An arginine on a loop of the target, a DUF4326 domain-containing protein from Streptomyces, offers a binder two kinds of chemistry: a charged tip for polar partners and a long stem to pack against. The site also includes other arginines, a methionine, valines and tryptophans.

The target sequence is: MPTRTQRRRTAGWRAPDNTKYVGRGTRYGNPYMVVRTTDGSYAIPAAEQNGKWPTFDYENDARQEAVRLYRQHLADNLDLVGRARRELAGHNLMCWCPEDSPCHADVLLRVAAIPDGAGVCSHCWHWEGNPNVYRACPDCGRPWDHVLPQAAP

The starting design, a helical minibinder of 93 residues, is: DDDDEEEEELERIYDKLEYIKEMQEAAMGMPPKKAAKMLKKAKKYVKELMEELDEGDDDDEDYAYHLKQLKMDLMALMALMEEQAEKLMKKQQ

Backbone model:
Amino acid sequence: MPTRTQRRRTAGWRAPDNTKYVGRGTRYGNPYMVVRTTDGSYAIPAAEQNGKWPTFDYENDARQEAVRLYRQHLADNLDLVGRARRELAGHNLMCWCPEDSPCHADVLLRVAAIPDGAGVCSHCWHWEGNPNVYRACPDCGRPWDHVLPQAAP
Amino acid sequence: DDDDEEEEELERIYDKLEYIKEMQEAAMGMPPKKAAKMLKKAKKYVKELMEELDEGDDDDEDYAYHLKQLKMDLMALMALMEEQAEKLMKKQQ
């Protein structure tokens, strides 16, 4: 089962076999950068509304919001979902995030594994291979809002 | 193929942005004189990277969109570092 790994800068570190980088700088990167503000809080500039950045006391709360926004980003960019199913399926994924921190790579692991004809919830990106038998997302209770086509070779 | 080359270029440019972000964060833990020098250097790198992004070819709609997003991130870091430097000057008064 594919897993997420933290990429490291330490000398001699090497990515595990069968691992792809999905951090910023790739098309799979999370566009919602978390920055540390001058008062030591954490914010997401790309999510600015009404001239204000969403701001959080703790880094992992900001990371959770950045991942929520990433789920919406995928819902707005279904060609990226199709590409992830073709390119990332069966691979471990890595980014710079600590392994116990929220990370967009967790969403990508789920998305890459979507089989042909699965029911998909674009709010949480969970999926069900048998949507005619299990008709709603087990996490959020919503009916499936997509049945994704075959991933192109 | 062409997508892989564009992704490598975006990754290179984003690594420069990450370096700038690291400088901004590091300045928070520095003595005021060192912090001010670090922020000045980081702001210079933002300006240089912004000029590099402005010279880029934007005929590819997907590539141009990503460059615009990177410019917006750099503008956010610039604004943050300007505020950071201003607060640093107030502490020294």

The structures and binding outcomes here are all computed predictions, with no measurements behind them.

That arginine is target R24. Binder helix 1 runs past it, while helix 3 lies against target M33, V35, T38, P45 and W53. Below, target residues are marked as such, and all others are the binder's. Each round begins from the running best, initially the starting design.

Round 1 tries E18M+K21Y on helix 1. E18 forms a salt bridge with target R24, while K21 sits near that same positive charge, touches target M33 and hydrogen-bonds to the backbone of target V34. Predicted binding is weaker, and the changes are dropped. M18 only grazes the target, and the new tyrosine rests on target M33 and V35 without the backbone bond. The added packing probably cannot repay the lost polar contacts.

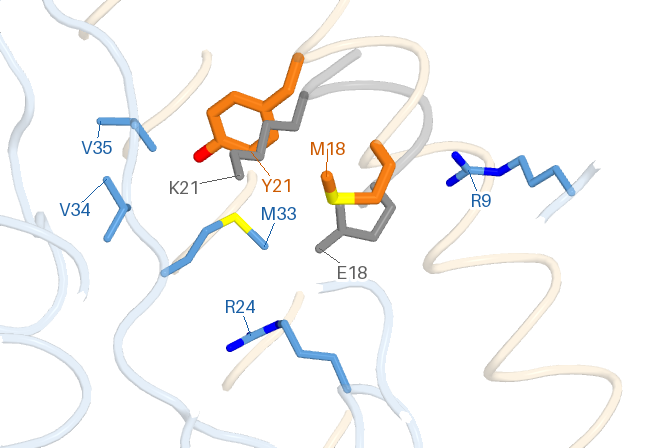
K21Y and E18M near target R24, M33 and V34, with old side chains gray, new ones orange and target residues blue. These views use one predicted model apiece and draw its polar contacts as dashes; some don't hold up in repeat predictions, and the text doesn't count them.

Round 2 turns to helix 3 with D73S+E83W, where D73 touches target M33 and E83 touches target T38. The pair is predicted to weaken binding and is discarded. S73 bonds to the backbone of target P31, W83 meets target W53, and the binder shifts. The move may be the cost, since K21, E22 and K87 lose polar contacts.

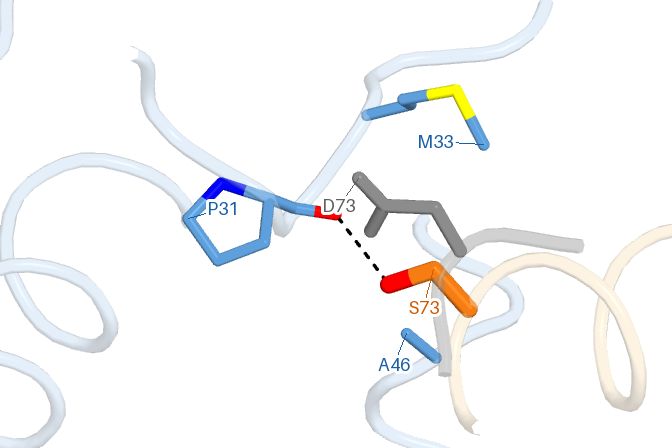
D73S near target P31 and M33, with the old binder laid onto the new pose.

Round 3 combines M28V+A76R+L80K. M28 lies against target R36 and T37, A76 against target P45 and W53, and L80 against target V35, T37 and W53. Predicted binding is far weaker, so the starting design stays. No reliable bound arrangement emerges to inspect, but positive charges at 76 and 80 plausibly suit this largely nonpolar patch poorly.

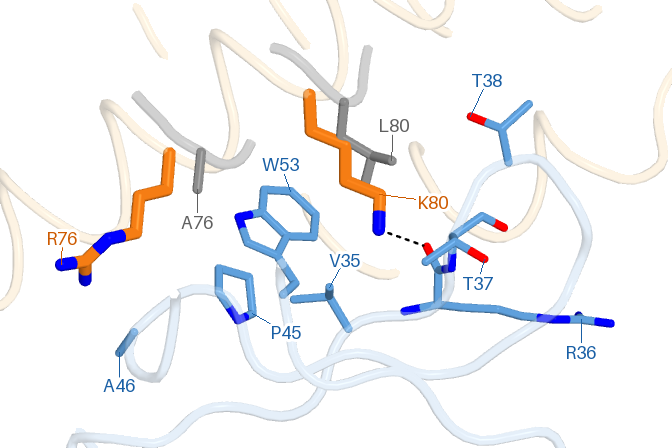
L80K and A76R with target V35, T37, P45 and W53.

In round 4, E7A+L80V alters the salt-bridge partner of target R27 and the leucine on that same patch. Predicted binding is essentially unchanged, and neither is kept. A7 has no lasting contact, V80 retains target W53, and D15 gains a backbone hydrogen bond with target R9. A smaller nonpolar residue at 80 seems tolerable.

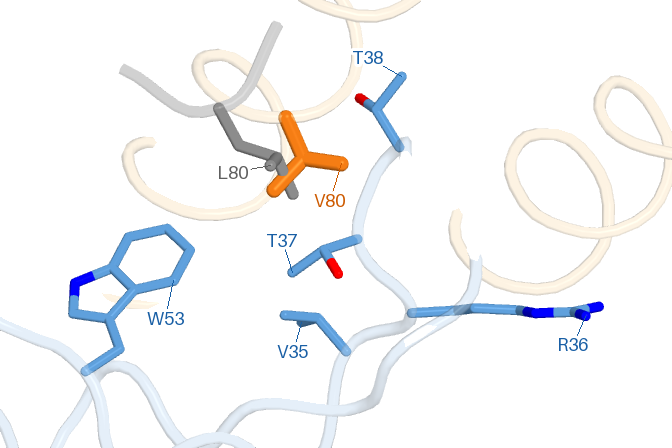
L80V beside target V35, T37 and W53.

Round 5 brings E7D+Y14F+K87D. E7 pairs with target R27, Y14 covers target R24 and G25, and K87 hydrogen-bonds to target T38. Predicted binding stays about level, and the running best stands. F14 packs as the tyrosine did, while D7 loses its partner and D87 scarcely reaches target T38. The hydroxyl at 14 and those polar links appear dispensable.

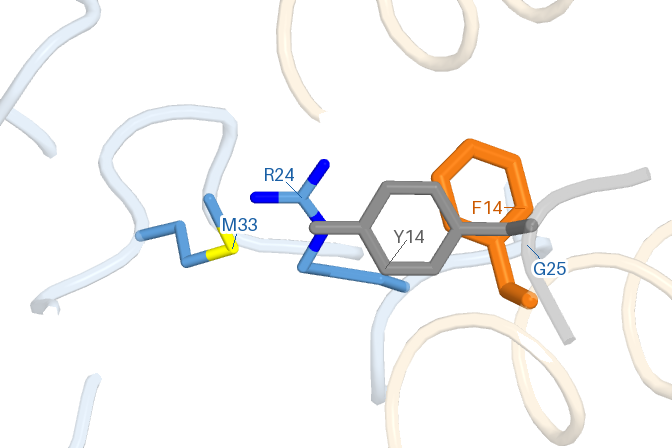
Y14F beside target R24 and G25.

Round 6 tests D62E+A76V on helix 3. D62 has no stable contact, and A76 touches target P45 and W53. The pair is predicted to strengthen binding and becomes part of the running best. E62 still lacks a steady partner and V76 rests on target P45, so these contacts do not explain the gain. Elsewhere in this design, D73 pairs with target R24, D15 pairs with target R9, and E18 lies against target W96.

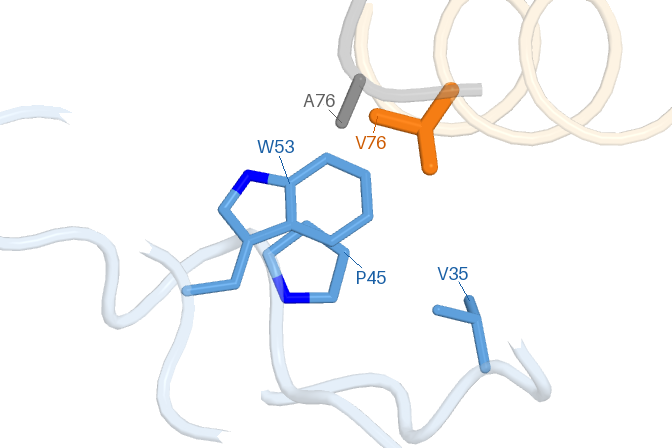
A76V with target V35, P45 and W53.

Round 7 makes E18M+Y19W, at positions touching target W96 and R9 respectively. Predicted binding hardly moves, and the pair is set aside. Each new side chain keeps its predecessor's partner, suggesting that these contacts need neither the charge at 18 nor a particular ring at 19.

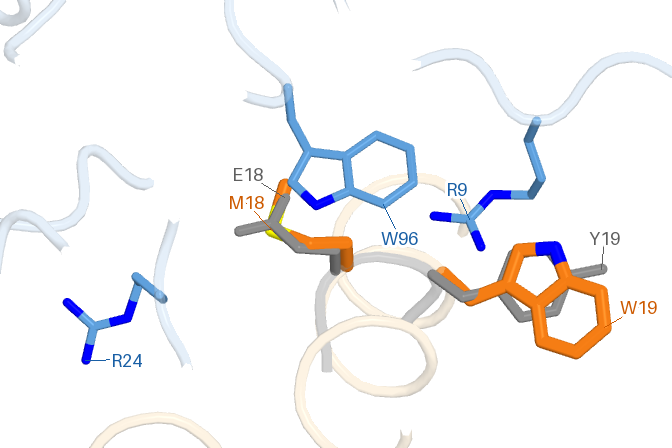
E18M and Y19W with target R9, R24 and W96.

Round 8 applies E18L+D73N+L80F. E18 touches target W96, D73 pairs with target R24 and touches target M33, and L80 rests on target V35 and W53. Predicted binding is much weaker, and all are rejected. In a shifted pose, L18 meets target R24, N73 bonds to the backbone of target P31, and F80 spreads over target V35, T37, P45 and W53. D15 and Y19 let go of target R9. The bulky ring or the lost salt bridge at 73 may displace the binder.

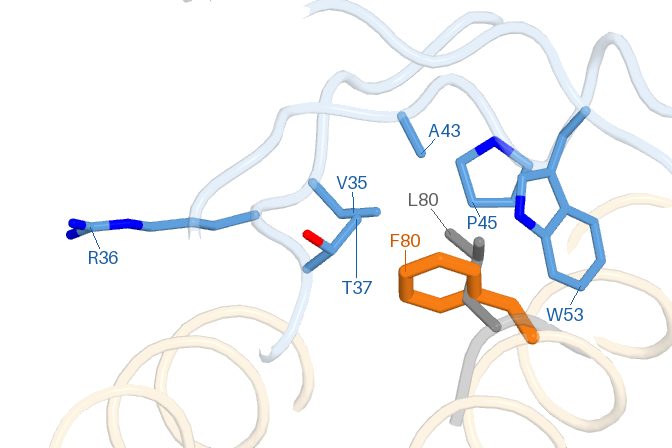
L80F near target V35, P45 and W53, with the old binder superimposed on the new pose.

Round 9 introduces E11S+Y14N+E83G. E11 touches target Y21 and T26, Y14 covers target R24 and G25, and E83 hydrogen-bonds to target T38. Predicted binding is about the same, so nothing carries forward. S11 and G83 make only glancing contact, but N14 bonds to target Y21 and the backbone of target R24. These new bonds may offset the lost packing.

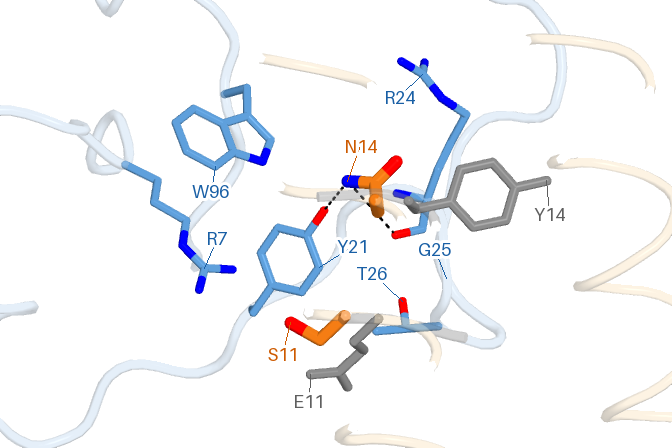
Y14N and E11S among target R7, Y21, R24 and T26.

Round 10 tries E18M+Q24Y+H66L. E18 touches target W96, Q24 bonds to the backbone of target R36, and H66 has no steady partner. Predicted binding is stronger, giving a new running best. M18 stays on target W96, Y24 keeps the backbone bond while also lying against target R36, and L66 reaches target T26. Added packing is the likely reason. E18M was part of a neutral pair in round 7, which hints at the other changes, though neither is isolated.

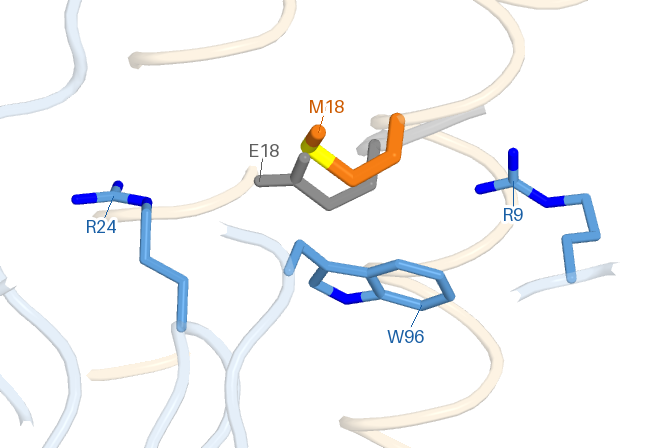
E18M with target R9, R24 and W96.

In round 11 the changes are Y65F+D73H+L80M. Y65 brushes target P31 and H73, D73 engages target R24 and M33, and L80 sits on target V35 and W53. They are predicted to weaken binding greatly and are dropped. F65 loses contact, the new histidine keeps only target M33, and M80 keeps only target V35. Giving up both the salt bridge and the tryptophan contact probably accounts for much of the loss.

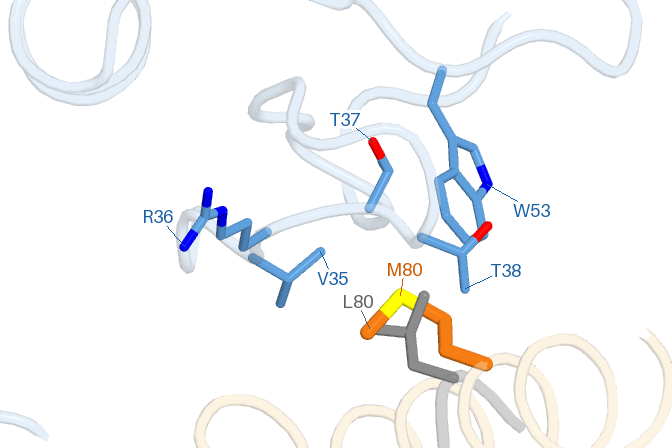
L80M near target V35 and W53.

Round 12 tests L66F+E83M, where L66 touches target T26 and E83 hydrogen-bonds to target T38. Predicted binding weakens, leaving the running best in place. F66 extends onto target R27, which loses its contacts with E7 and E62. M83 only skims target T38, and K87 loses its bond there. The ring may crowd the arginine's other partners, and losing E83 seems a less likely cause because round 9 tolerated glycine there.

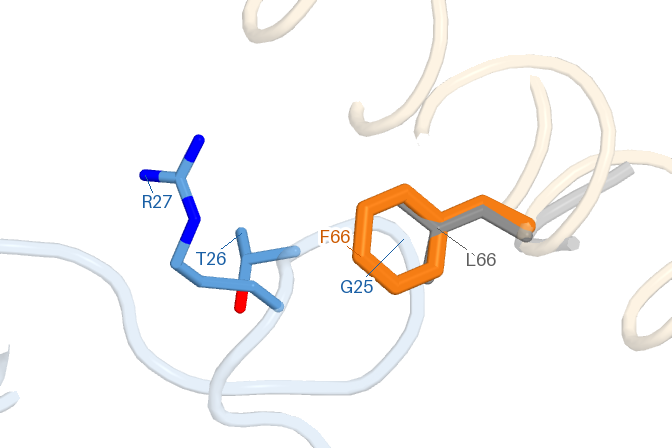
L66F beside target G25, T26 and R27.

Round 13 makes Y14A+D73Q. Y14 now lies against target R24 and W96, while D73 holds its salt bridge to target R24 and touches target M33. The pair is predicted to strengthen binding, and both are kept. A14 still touches target R24, and Q73 hydrogen-bonds to that arginine while packing against it and target M33. L70 also reaches target R24, and Q69 meets target P31. Removing the ring may let helix 3 settle closer, with glutamine keeping a polar link that serine, asparagine and histidine did not make.

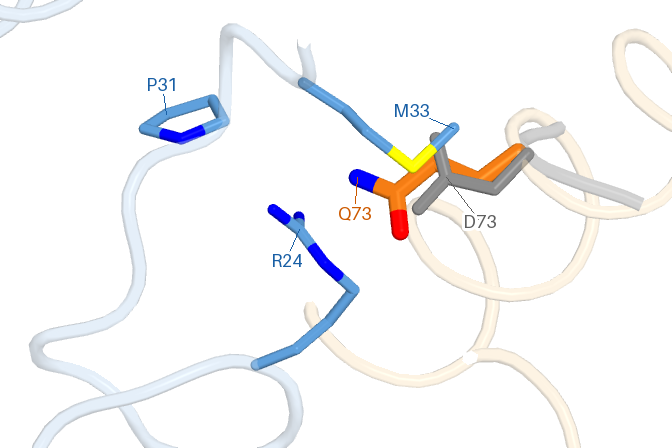
D73Q with target R24, P31 and M33.

Round 14 applies A36M+L70I+Q84L. A36, on helix 2, has no lasting target contact, L70 leans on target R24, and Q84 grazes target T38. Predicted binding is little changed, and the set is not adopted. M36 and L84 behave like their predecessors, while I70 leaves target R24, Q73 loses its hydrogen bond and M18 leaves target W96. L17 now packs against the arginine, perhaps compensating.

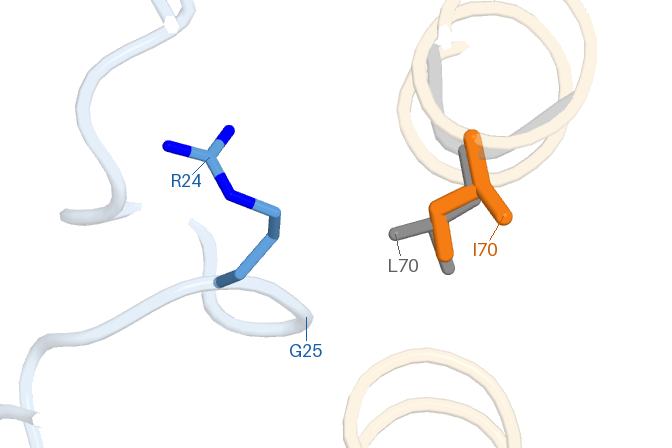
L70I near target R24 and G25.

Round 15 combines E25Q+E62D+Q69W. E25 brushes target R36, E62 now packs and pairs with target R27, and Q69 rests on target P31. Predicted binding is far weaker, and the changes are discarded. Q25 has no steady contact, D62 keeps the salt bridge, and W69 lies across target R24, G25 and M33. The binder shifts, pulling L10 and E11 off target G25, Y21 and T26. The tryptophan probably takes space that helix 1 needs.

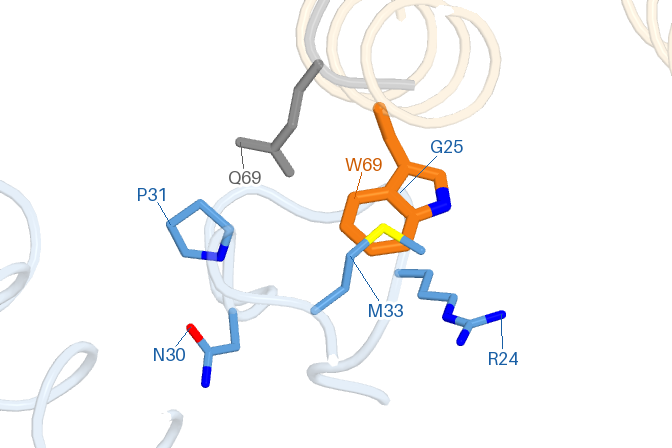
Q69W near target R24, G25 and M33, with the old binder overlaid on the new pose.

The best design overall comes from round 13 and carries Y14A+E18M+Q24Y+D62E+H66L+D73Q+A76V. Its predicted binding is far stronger than the starting design's, and its interface is modelled with confidence.

Its sequence is: DDDDEEEEELERIADKLMYIKEMYEAAMGMPPKKAAKMLKKAKKYVKELMEELDEGDDDDEEYAYLLKQLKMQLMVLMALMEEQAEKLMKKQQ

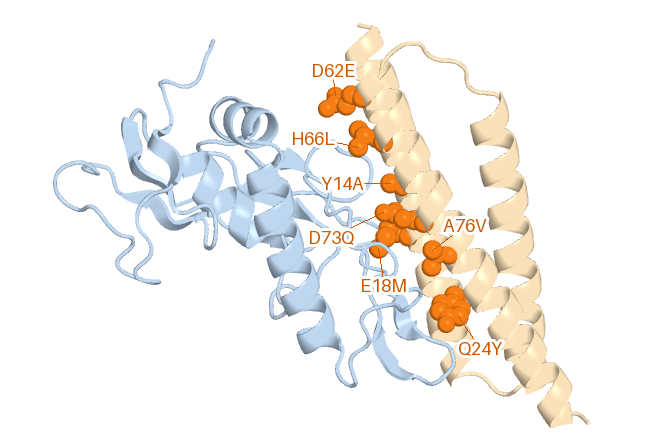
The whole final complex, with the target pale blue, the binder pale orange and side chains that differ from the start as orange spheres.

The predictions favor a binder whose helices 1 and 3 close around target R24, with a small residue at 14, leucine at 70 and a glutamine at 73 that both bonds and packs. They favor modest nonpolar side chains at 66, against target T26, and at 76 and 80, against target V35, P45 and W53. K21 and Y24 hold the backbone of target V34 and R36, and M18 covers target W96. Acids at 7, 15, 22 and 62 meet target R27 and R9, and polar residues at 83 and 87 meet target T38, although 7, 83 and 87 tolerate some replacement.

Because every change came with others, the warnings are inferences too. The predictions disfavor positive charges at 76 and 80, large rings at 66, 69 and 80, and side chains at 73 that fail to engage target R24. Extra contacts at one position tend not to pay when they push the rest of the binder out of place.